Scientist: What is the target, and where is the site?

Colleague: It is an anti-sigma factor antagonist from Desulfovibrio, possibly just one domain. The site spans its N-terminal stretch, the following strand, nearby loops and part of a helix.

Scientist: The binder is an antibody Fv, numbered sequentially along each chain.

Target: MMSTRQIWKAEQQGSAIALSGEIDYTVTTQVRSYLLEQAGQGTGAMSLHLGELEYLDSSGLAVLIELRRVLMQAGRSLTVTAVSAQVRKIFNLTQVGQLFGV

Starting design: VH: EVKLVESGGGLGQPGGSLRLSCATSGFDFDRYEMNWARQPPGKALEWLGFIRDRIRRDTTEYSASVKGRFTISRDNSQGILYLQMNTLRAEDSATYYCARYFGGRLDYWGQGTSVTVSS VL: DVLMTQTPLSLPVSLGDQASISCRFSQSLLGPGGDNYLEWYLQKSGQSPKLLIYKGSNRASGVPDRFSGSGSGTDFTLKISRVEAEDLGVYYCFQSFYIPGTFGGGTKLEIK

Structure prediction before any mutation:
């Protein structure tokens, strides 16, 4: 199996989307476009699994906050079902974990 | 405003060493993956390797043709990228380019520095 | 390593002709966000490579719209709708999805 230069992945896991790897400013435009496209294809609550996301910077966090706001404006919610230790650190530092139920 | 300038090329001997530098300016160097490529006279471009940004702890990857002989490093405080070329071979004769990778592309390239390895 | 073939190796044209260059790969370059990690570069005689197209079809800043990239997955094409003298040189595709990165063998666009 060949290694890739991709630092992040998204996978459909049942009704949730799992994000893994590292999300930082170099990929946030791609991540934003993907998540907003997925939001536009669905109805009801959107669920993210971040347990395998090893890194999230402030630009990536801003994407998650924007996604939540877009969903709420449509009467929908964003649920985060798990977080990694590294993601929990940024959630604790910024005190935004409450927005995602973690 | 982004600028890359390679230097350190010249004549090398088989089995010897050379160190190339790529001086950068106009961007926050430590936030970017940096790549080396080369082009022997009259031949195609060849990717050699890259060094990741500081968040990824400056880790490196190499092509098979240079792995074990060449080492990429970076001085993040001075904004300088390096290529240490050991165990030189005649087939290492080429113009060497540094380039910045961002968002799915090598968006800025230096002008190149020439290396000739005598037989 | 990803196997790739760039064709043709030489492309003689008259000014004003359409030109087409192909790159094919043994493995898909399609990433998780739906982007293809395939780039096109032009190298004019005596110069460094210059970015033309990234992610399969996006033109870099300052690149004329007579250049277009298309394809997905394993097959990619660069087209020049009307070749001008400034377009002459060697074109390279580059895949940046896998490690090691891989340049094509080049296509020399030259006057007949």
């Amino acid at each position: 199996m060949m290694s890739t230069r991709q630092i992040w992945k998204a996978e459909q896991q049942g009704s949730a989307i799992a994000l893994s790897g590292e999300i930082d400013y170099t990929v946030t435009t791609q991540v934003r476009s993907y998540l907003l496209e997925q939001a536009g294809q669905g109805t009801g609550a959107m669920s993210l699994h971040l347990g395998e996301l090893e890194y999230l910077d402030s630009s990536g966090l801003a994407v998650l906050i924007e996604l939540r706001r877009v969903l709420m404006q449509a009467g929908r919610s964003l649920t985060v079902t798990a977080v990694s230790a590294q993601v929990r650190k940024i959630f604790n530092l910024t005190q935004v974990g409450q927005l995602f139920g973690v | 405003e982004v600028k890359l300038v390679e230097s350190g090329g010249g004549l090398g001997q088989p089995g010897g060493s050379l160190r190339l530098s790529c001086a950068t300016s106009g961007f926050d160097f430590d936030r970017y993956e940096m790549n080396w490529a080369r082009q022997p006279p009259g031949k195609a471009l060849e990717w050699l390797g890259f060094i990741r940004d500081r968040i990824r702890r400056d880790t490196t990857e190499y092509s098979a043709s240079v792995k074990g002989r060449f080492t990429i490093s970076r001085d993040n405080s001075q904004g300088i990228l390096y290529l240490q070329m050991n165990t030189l071979r005649a087939e290492d004769s080429a113009t060497y380019y540094c380039a910045r990778y961002f968002g799915g592309r090598l968006d800025y390239w230096g002008q190149g520095t020439s290396v000739t390895v005598s037989s | 390593d990803v196997l790739m073939t760039q064709t043709p190796l030489s492309l003689p044209v008259s000014l004003g002709d359409q030109a087409s260059i192909s790159c094919r790969f043994s493995q898909s370059l399609l990433g998780p966000g739906g982007d293809n990690y395939l780039e096109w570069y032009l190298q004019k005689s005596g110069q460094s490579p210059k970015l033309l197209i990234y992610k399969g079809s996006n033109r870099a800043s300052g690149v004329p719209d007579r250049f277009s990239g298309s394809g997905s997955g394993t097959d990619f094409t660069l087209k020049i709708s009307r070749v001008e003298a400034e377009d002459l040189g060697v074109y390279y595709c580059f895949q940046s999805f896998y490690i090691p990165g891989t340049f094509g063998g080049g296509t020399k666009l030259e006057i007949k």

Colleague: I label binder residues VH or VL; unlabelled ones belong to the target. All structures and binding effects here are computed, not measured.

Scientist: Start with VL D35N, in CDR-L1. The starting design has no reliable pose to show the aspartate's contacts. Better, worse or a tie?

Colleague: Better, as predicted, so it becomes the parent, the design that later candidates build on. VL Asn35 hydrogen-bonds to Glu22 and Glu54. A neutral amide can donate to carboxylates that aspartate would probably repel.

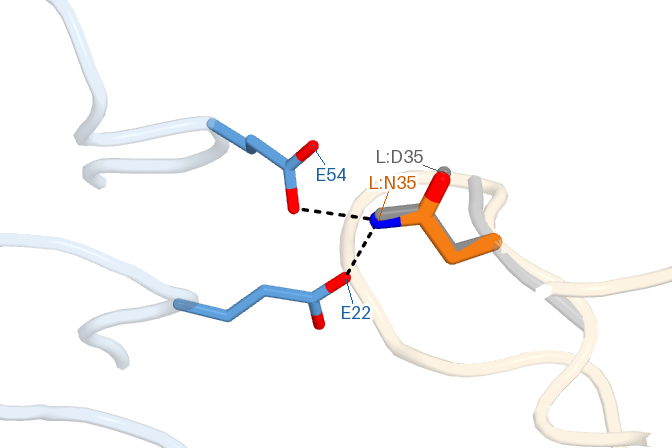
VL D35N near Glu22 and Glu54, with the old binder overlaid on the new pose, the old side chain gray, the new orange and target residues blue. The close-ups each come from a single predicted structure, whose polar contacts are dashed; the description keeps to bonds found in a majority of the models.

Scientist: VL Pro32 rests against Glu22 and Tyr55. Does VL P32I hold the target more tightly?

Colleague: Seemingly not; its predicted grip loosens, so the parent stays. No dependable pose emerges. A branched hydrocarbon may suit these acidic surroundings poorly.

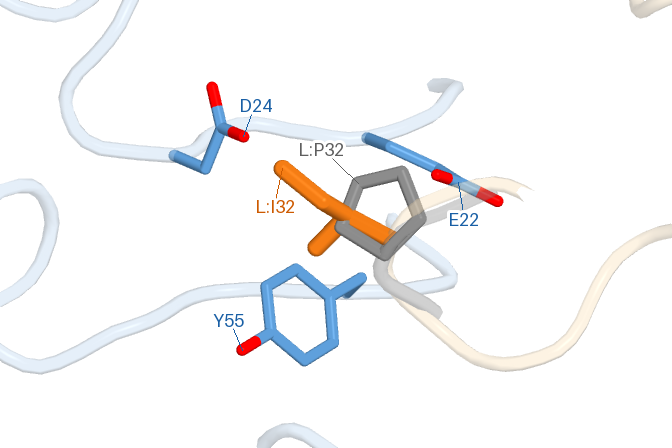
VL P32I overlaid on the parent's pose, beside Glu22, Asp24 and Tyr55.

Scientist: VH Tyr32, in CDR-H1, lies against Lys9. If I introduce VH Y32P, does binding go down?

Colleague: Yes, predicted binding drops, and tyrosine stays. The pose becomes uncertain. Proline removes the aromatic surface and restricts the backbone, either of which could hurt.

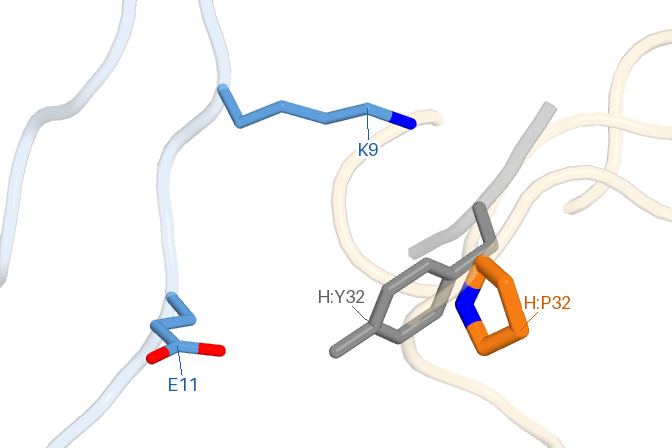
VH Y32P with Lys9 and Glu11.

Scientist: VH Arg52 grazes Gln6, VL Tyr37 contacts Ile7 and hydrogen-bonds to Glu22, and the VL Ser96 backbone bonds to Arg5. Would you expect VH R52V, VL Y37F and VL S96T together to destabilise the complex?

Colleague: Yes, it is predicted to be less stable, so none is kept. There is no trustworthy pose. Losing the tyrosine hydroxyl beside Glu22 is a plausible cause, but the effects cannot be separated.

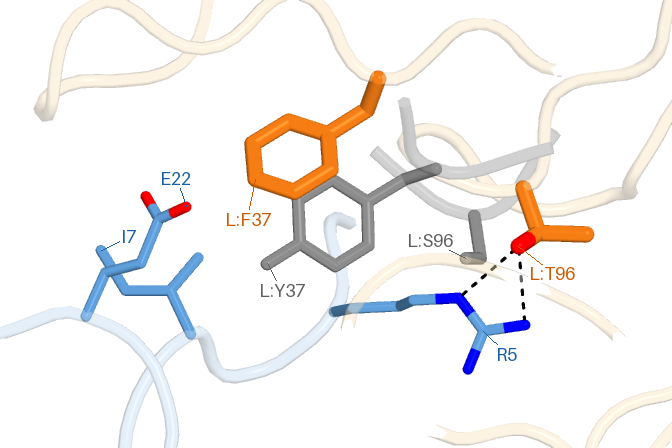
VL Y37F and VL S96T with Arg5, Ile7 and Glu22.

Scientist: VH Phe102, in CDR-H3, leans on Lys9. Frankly, is VH F102Y bad news for binding?

Colleague: Yes, modelled binding suffers in this parent, which stays. The candidate cannot be placed reliably, and the contacts don't explain why a hydroxyl matters.

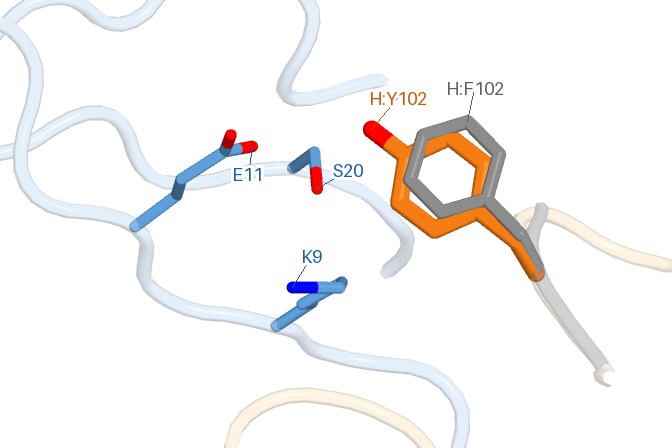
VH F102Y overlaid on the parent's pose, near Lys9, Glu11 and Ser20.

Scientist: Back to VL Pro32, against Glu22 and Tyr55. Is VL P32K better, worse or a tie?

Colleague: Better in the prediction, and it becomes the parent. VL Lys32 forms a salt bridge with Asp24, touches Tyr55 and bonds to Glu22 through its backbone. Elsewhere, VH Arg56 gains a bond to Gln6, while some contacts fade, including VL Asn35's bond to Glu22. Given isoleucine's result, the benefit probably comes from positive charge near the acids rather than simply removing proline.

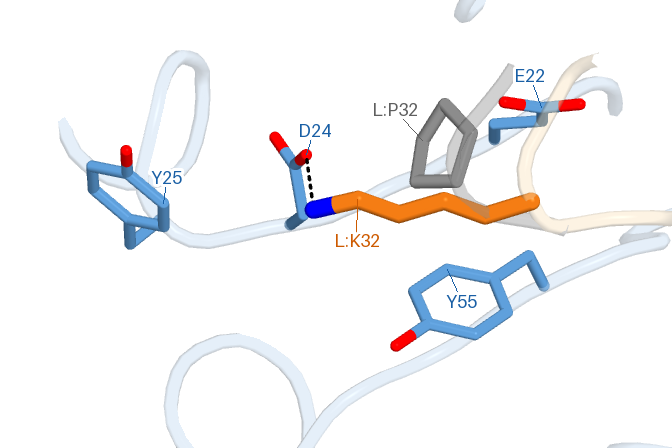
VL P32K with Glu22, Asp24, Tyr25 and Tyr55.

Scientist: VH Arg56, in CDR-H2, bonds to the Gln6 backbone and lies against Trp8. Does VH R56M hold on more tightly?

Colleague: Seemingly not; the computed grip stays similar, and the parent stands. Methionine touches Gln6, Trp8 and Gln30. That packing may offset the lost hydrogen bond, though contacts also shift elsewhere.

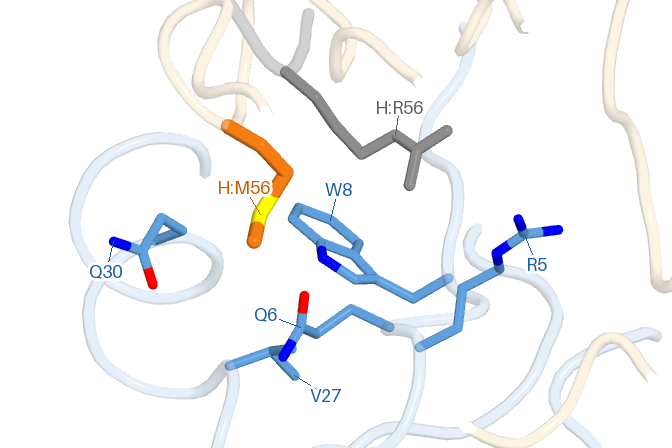
VH R56M with Gln6, Trp8 and Gln30.

Scientist: Next door, VH Ile55 contacts Ala10 and Tyr34. If I introduce VH I55F, does binding fall?

Colleague: Yes, it is predicted to fall, so isoleucine stays. Phenylalanine keeps Tyr34 but loses Ala10. Despite contacts gained elsewhere, the larger, flat ring probably fits less well between strand and helix.

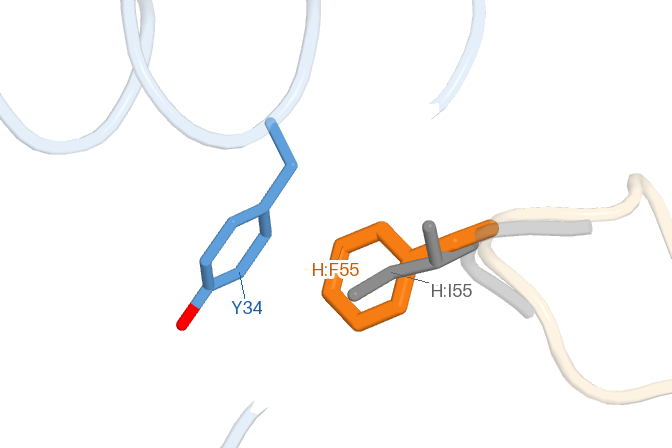
VH I55F beside Tyr34, with the old binder overlaid on the new pose.

Scientist: VH Phe102 still touches Lys9. Would you expect VH F102Y to destabilise the current complex?

Colleague: No, computed stability is about the same, and the parent is unchanged. Tyrosine also rests on Lys9. Its earlier penalty apparently depends on the surrounding design, but the hydroxyl helps in neither case.

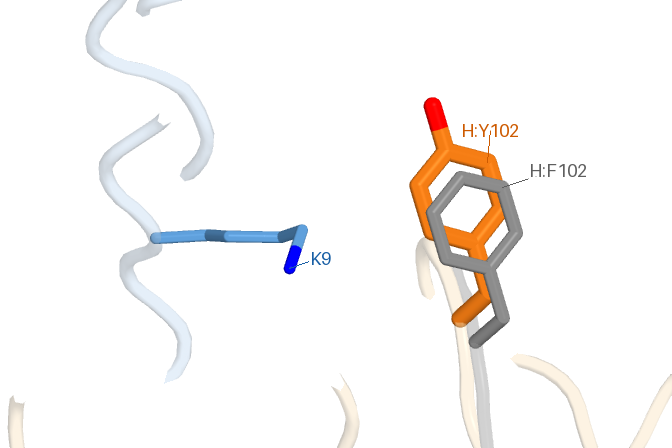
VH F102Y beside Lys9.

Scientist: VH Arg56 still meets Trp8 and the Gln6 backbone. Plainly, is VH R56K bad news?

Colleague: No, good news: predicted binding rises, making this the parent. Lysine lies along Gln6 and Trp8 and hydrogen-bonds to the Trp8 backbone. It seems to combine methionine-like packing with a donor better placed than arginine's.

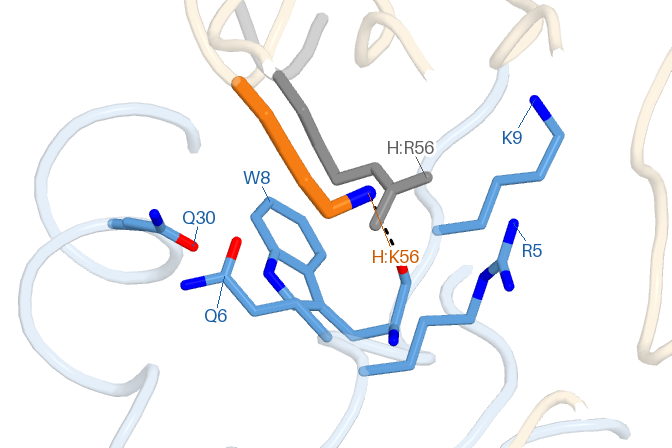
VH R56K with Gln6, Trp8 and neighbouring target residues.

Scientist: VH Tyr101 presses against Arg5, while VL Pro100, in CDR-L3, has no lasting target contact. How would you tag VH Y101Q with VL P100K: better, worse or tie?

Colleague: Worse, by prediction, so neither is kept. Glutamine hydrogen-bonds to Arg5, and lysine finds no steady partner. The salt bridge from VH Glu33 to Arg5 is among the contacts lost, which may outweigh the gains. This pair alone cannot assign blame.

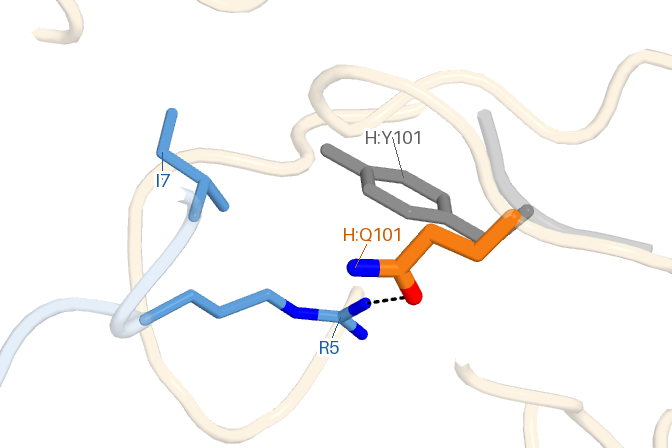
VH Y101Q with Arg5 and Ile7.

Scientist: Arg5 pairs with VH Glu33, rests against VH Tyr101 and brushes VL Ser96. Does combining VH E33S, VH Y101F and VL S96R tighten the hold?

Colleague: Seemingly not; the predicted grip loosens greatly, and the parent stays. No credible pose remains. Removing an acid while adding a positive charge probably makes this pocket hostile to Arg5.

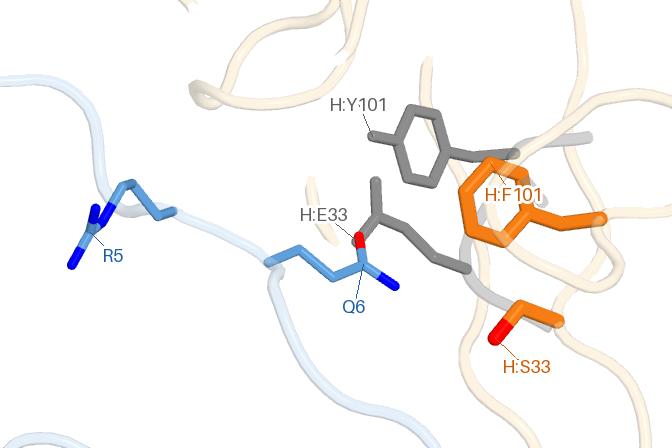
VH Y101F and VH E33S with Arg5 and Gln6.

Scientist: If I introduce VH Y101Q alone, replacing that ring against Arg5, does binding go down?

Colleague: Yes, computed binding drops, so tyrosine remains. Glutamine hardly reaches Arg5. The substitution is thus unfavourable without VL P100K, likely because arginine benefits from a broad aromatic face.

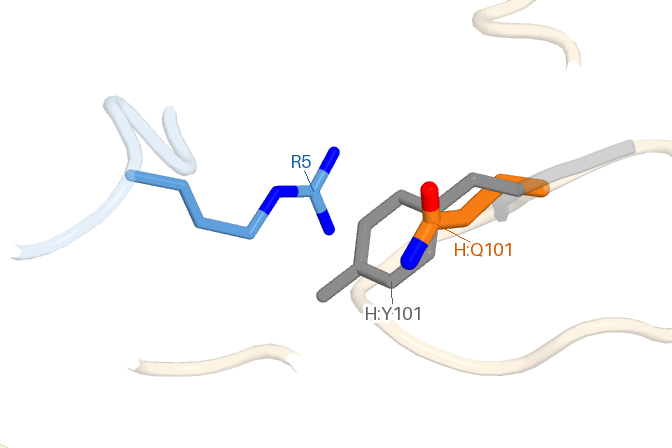
VH Y101Q beside Arg5.

Scientist: VL Gly31 only skims Glu22, and VL Gly101 has no consistent target contact. Would VL G31S with VL G101S destabilise the complex?

Colleague: No, it is predicted to be stabilised, and both enter the parent. VL Ser31 hydrogen-bonds to Glu22, and VL Ser101 to Arg5. Glu22 also regains its bond with VL Asn35 while losing the one with the VL Lys32 backbone. Small hydroxyls plausibly add bonds without crowding, though neither serine can be credited alone.

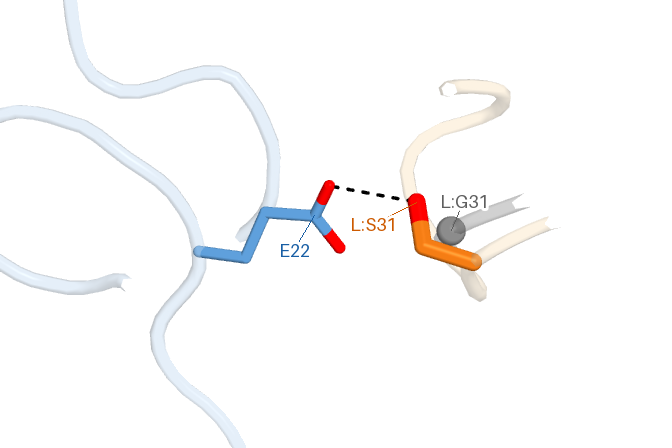
VL G31S beside Glu22.

Scientist: VL Tyr98 covers Met2 and Thr4. Honestly, is VL Y98F bad news for binding?

Colleague: No, the prediction is neutral, and the parent stands. Phenylalanine touches the same residues, suggesting the hydroxyl contributes little.

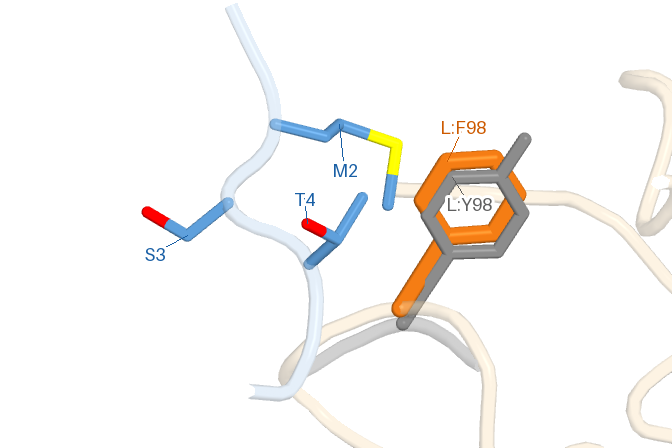
VL Y98F with Met2, Ser3 and Thr4.

Scientist: Beside that tyrosine, VL Phe97 touches Thr4 and Ile7 and pairs backbones with Arg5. VL Leu30 has no persistent target contact. Are VL L30M, VL F97L and VL Y98L together better, worse or a tie?

Colleague: Better, as modelled, and all are kept. VL Leu97 retains Thr4 and the backbone bond, VL Leu98 retains Met2, and VL Met30 has no steady target partner. Contacts are lost here and elsewhere, so they don't explain the gain, and no single substitution can claim it.

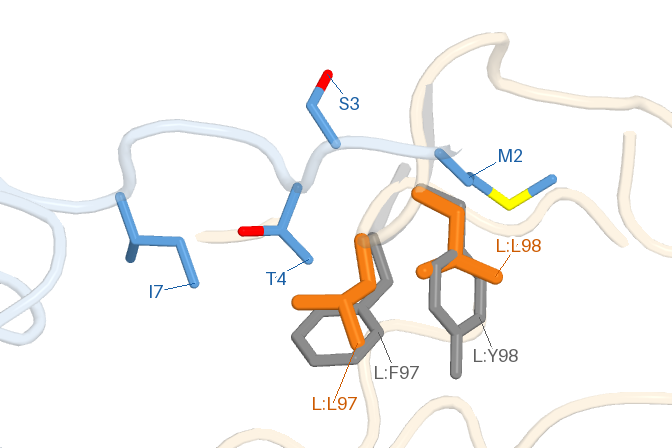
VL F97L and VL Y98L with Met2, Ser3, Thr4 and Ile7.

Scientist: VH Tyr32 touches Lys9, VL Lys55 in CDR-L2 forms a salt bridge with Glu54, and the VL Ser96 backbone bonds to Arg5. Do VH Y32S, VL K55M and VL S96R give a tighter hold?

Colleague: Seemingly not; the predicted grip is far looser, and the parent stays. VH Ser32 and VL Met55 lose those partners. VL Arg96 keeps the backbone bond but presses its positive charge against Arg5, which loses contact with VH Asn35 and VH Tyr101. Repulsion and lost contacts probably both contribute.

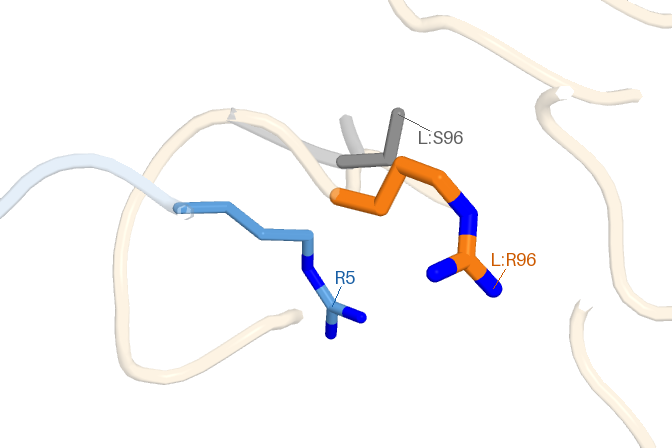
VL S96R beside Arg5.

Scientist: Which design is best overall?

Colleague: The one carrying VH R56K with VL L30M, G31S, P32K, D35N, F97L, Y98L and G101S. It is predicted to bind far better than the start, with a confidently modelled interface.

Final design: VH: EVKLVESGGGLGQPGGSLRLSCATSGFDFDRYEMNWARQPPGKALEWLGFIRDRIKRDTTEYSASVKGRFTISRDNSQGILYLQMNTLRAEDSATYYCARYFGGRLDYWGQGTSVTVSS VL: DVLMTQTPLSLPVSLGDQASISCRFSQSLMSKGGNNYLEWYLQKSGQSPKLLIYKGSNRASGVPDRFSGSGSGTDFTLKISRVEAEDLGVYYCFQSLLIPSTFGGGTKLEIK

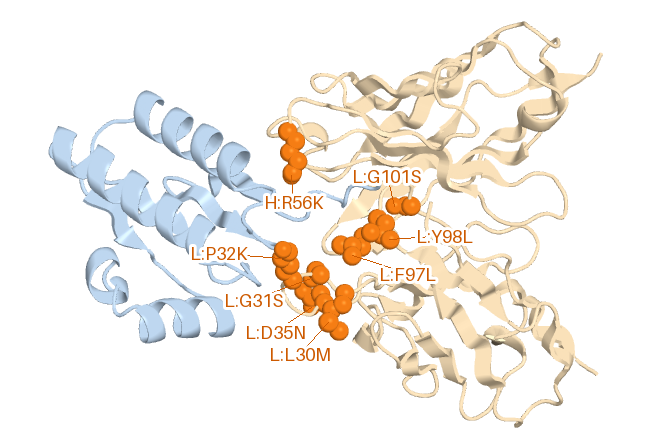
The whole final complex, with the target pale blue, the binder pale orange and side chains that differ from the start as orange spheres.

Scientist: So what does this target want from a binder?

Colleague: The predictions favour enclosing Arg5 with an acid at VH Glu33, aromatic rings at VH Phe50 and VH Tyr101, and small polar partners at VH Asn35 and VL Ser101. VL Leu97 and VL Ile99 pair backbones with the target's N-terminal stretch, while VL Leu98 covers Met2.

Around Glu22, Asp24 and Glu54, they favour hydrogen-bond donors and positive charge: VL Ser31, VL Lys32, VL Asn35, VL Tyr37 and VL Lys55. Along the strand and helix, they favour rings at VH Tyr32 and VH Phe102 against Lys9, aliphatic VH Ile55 between Ala10 and Tyr34, and VH Lys56 reaching the Trp8 backbone, with VH Arg57 pairing with Glu37.

They disfavour aspartate at VL 35, isoleucine at VL 32, proline at VH 32, phenylalanine at VH 55 and glutamine at VH 101. Positive charge beside Arg5 also looks risky, though that evidence comes only from combined substitutions.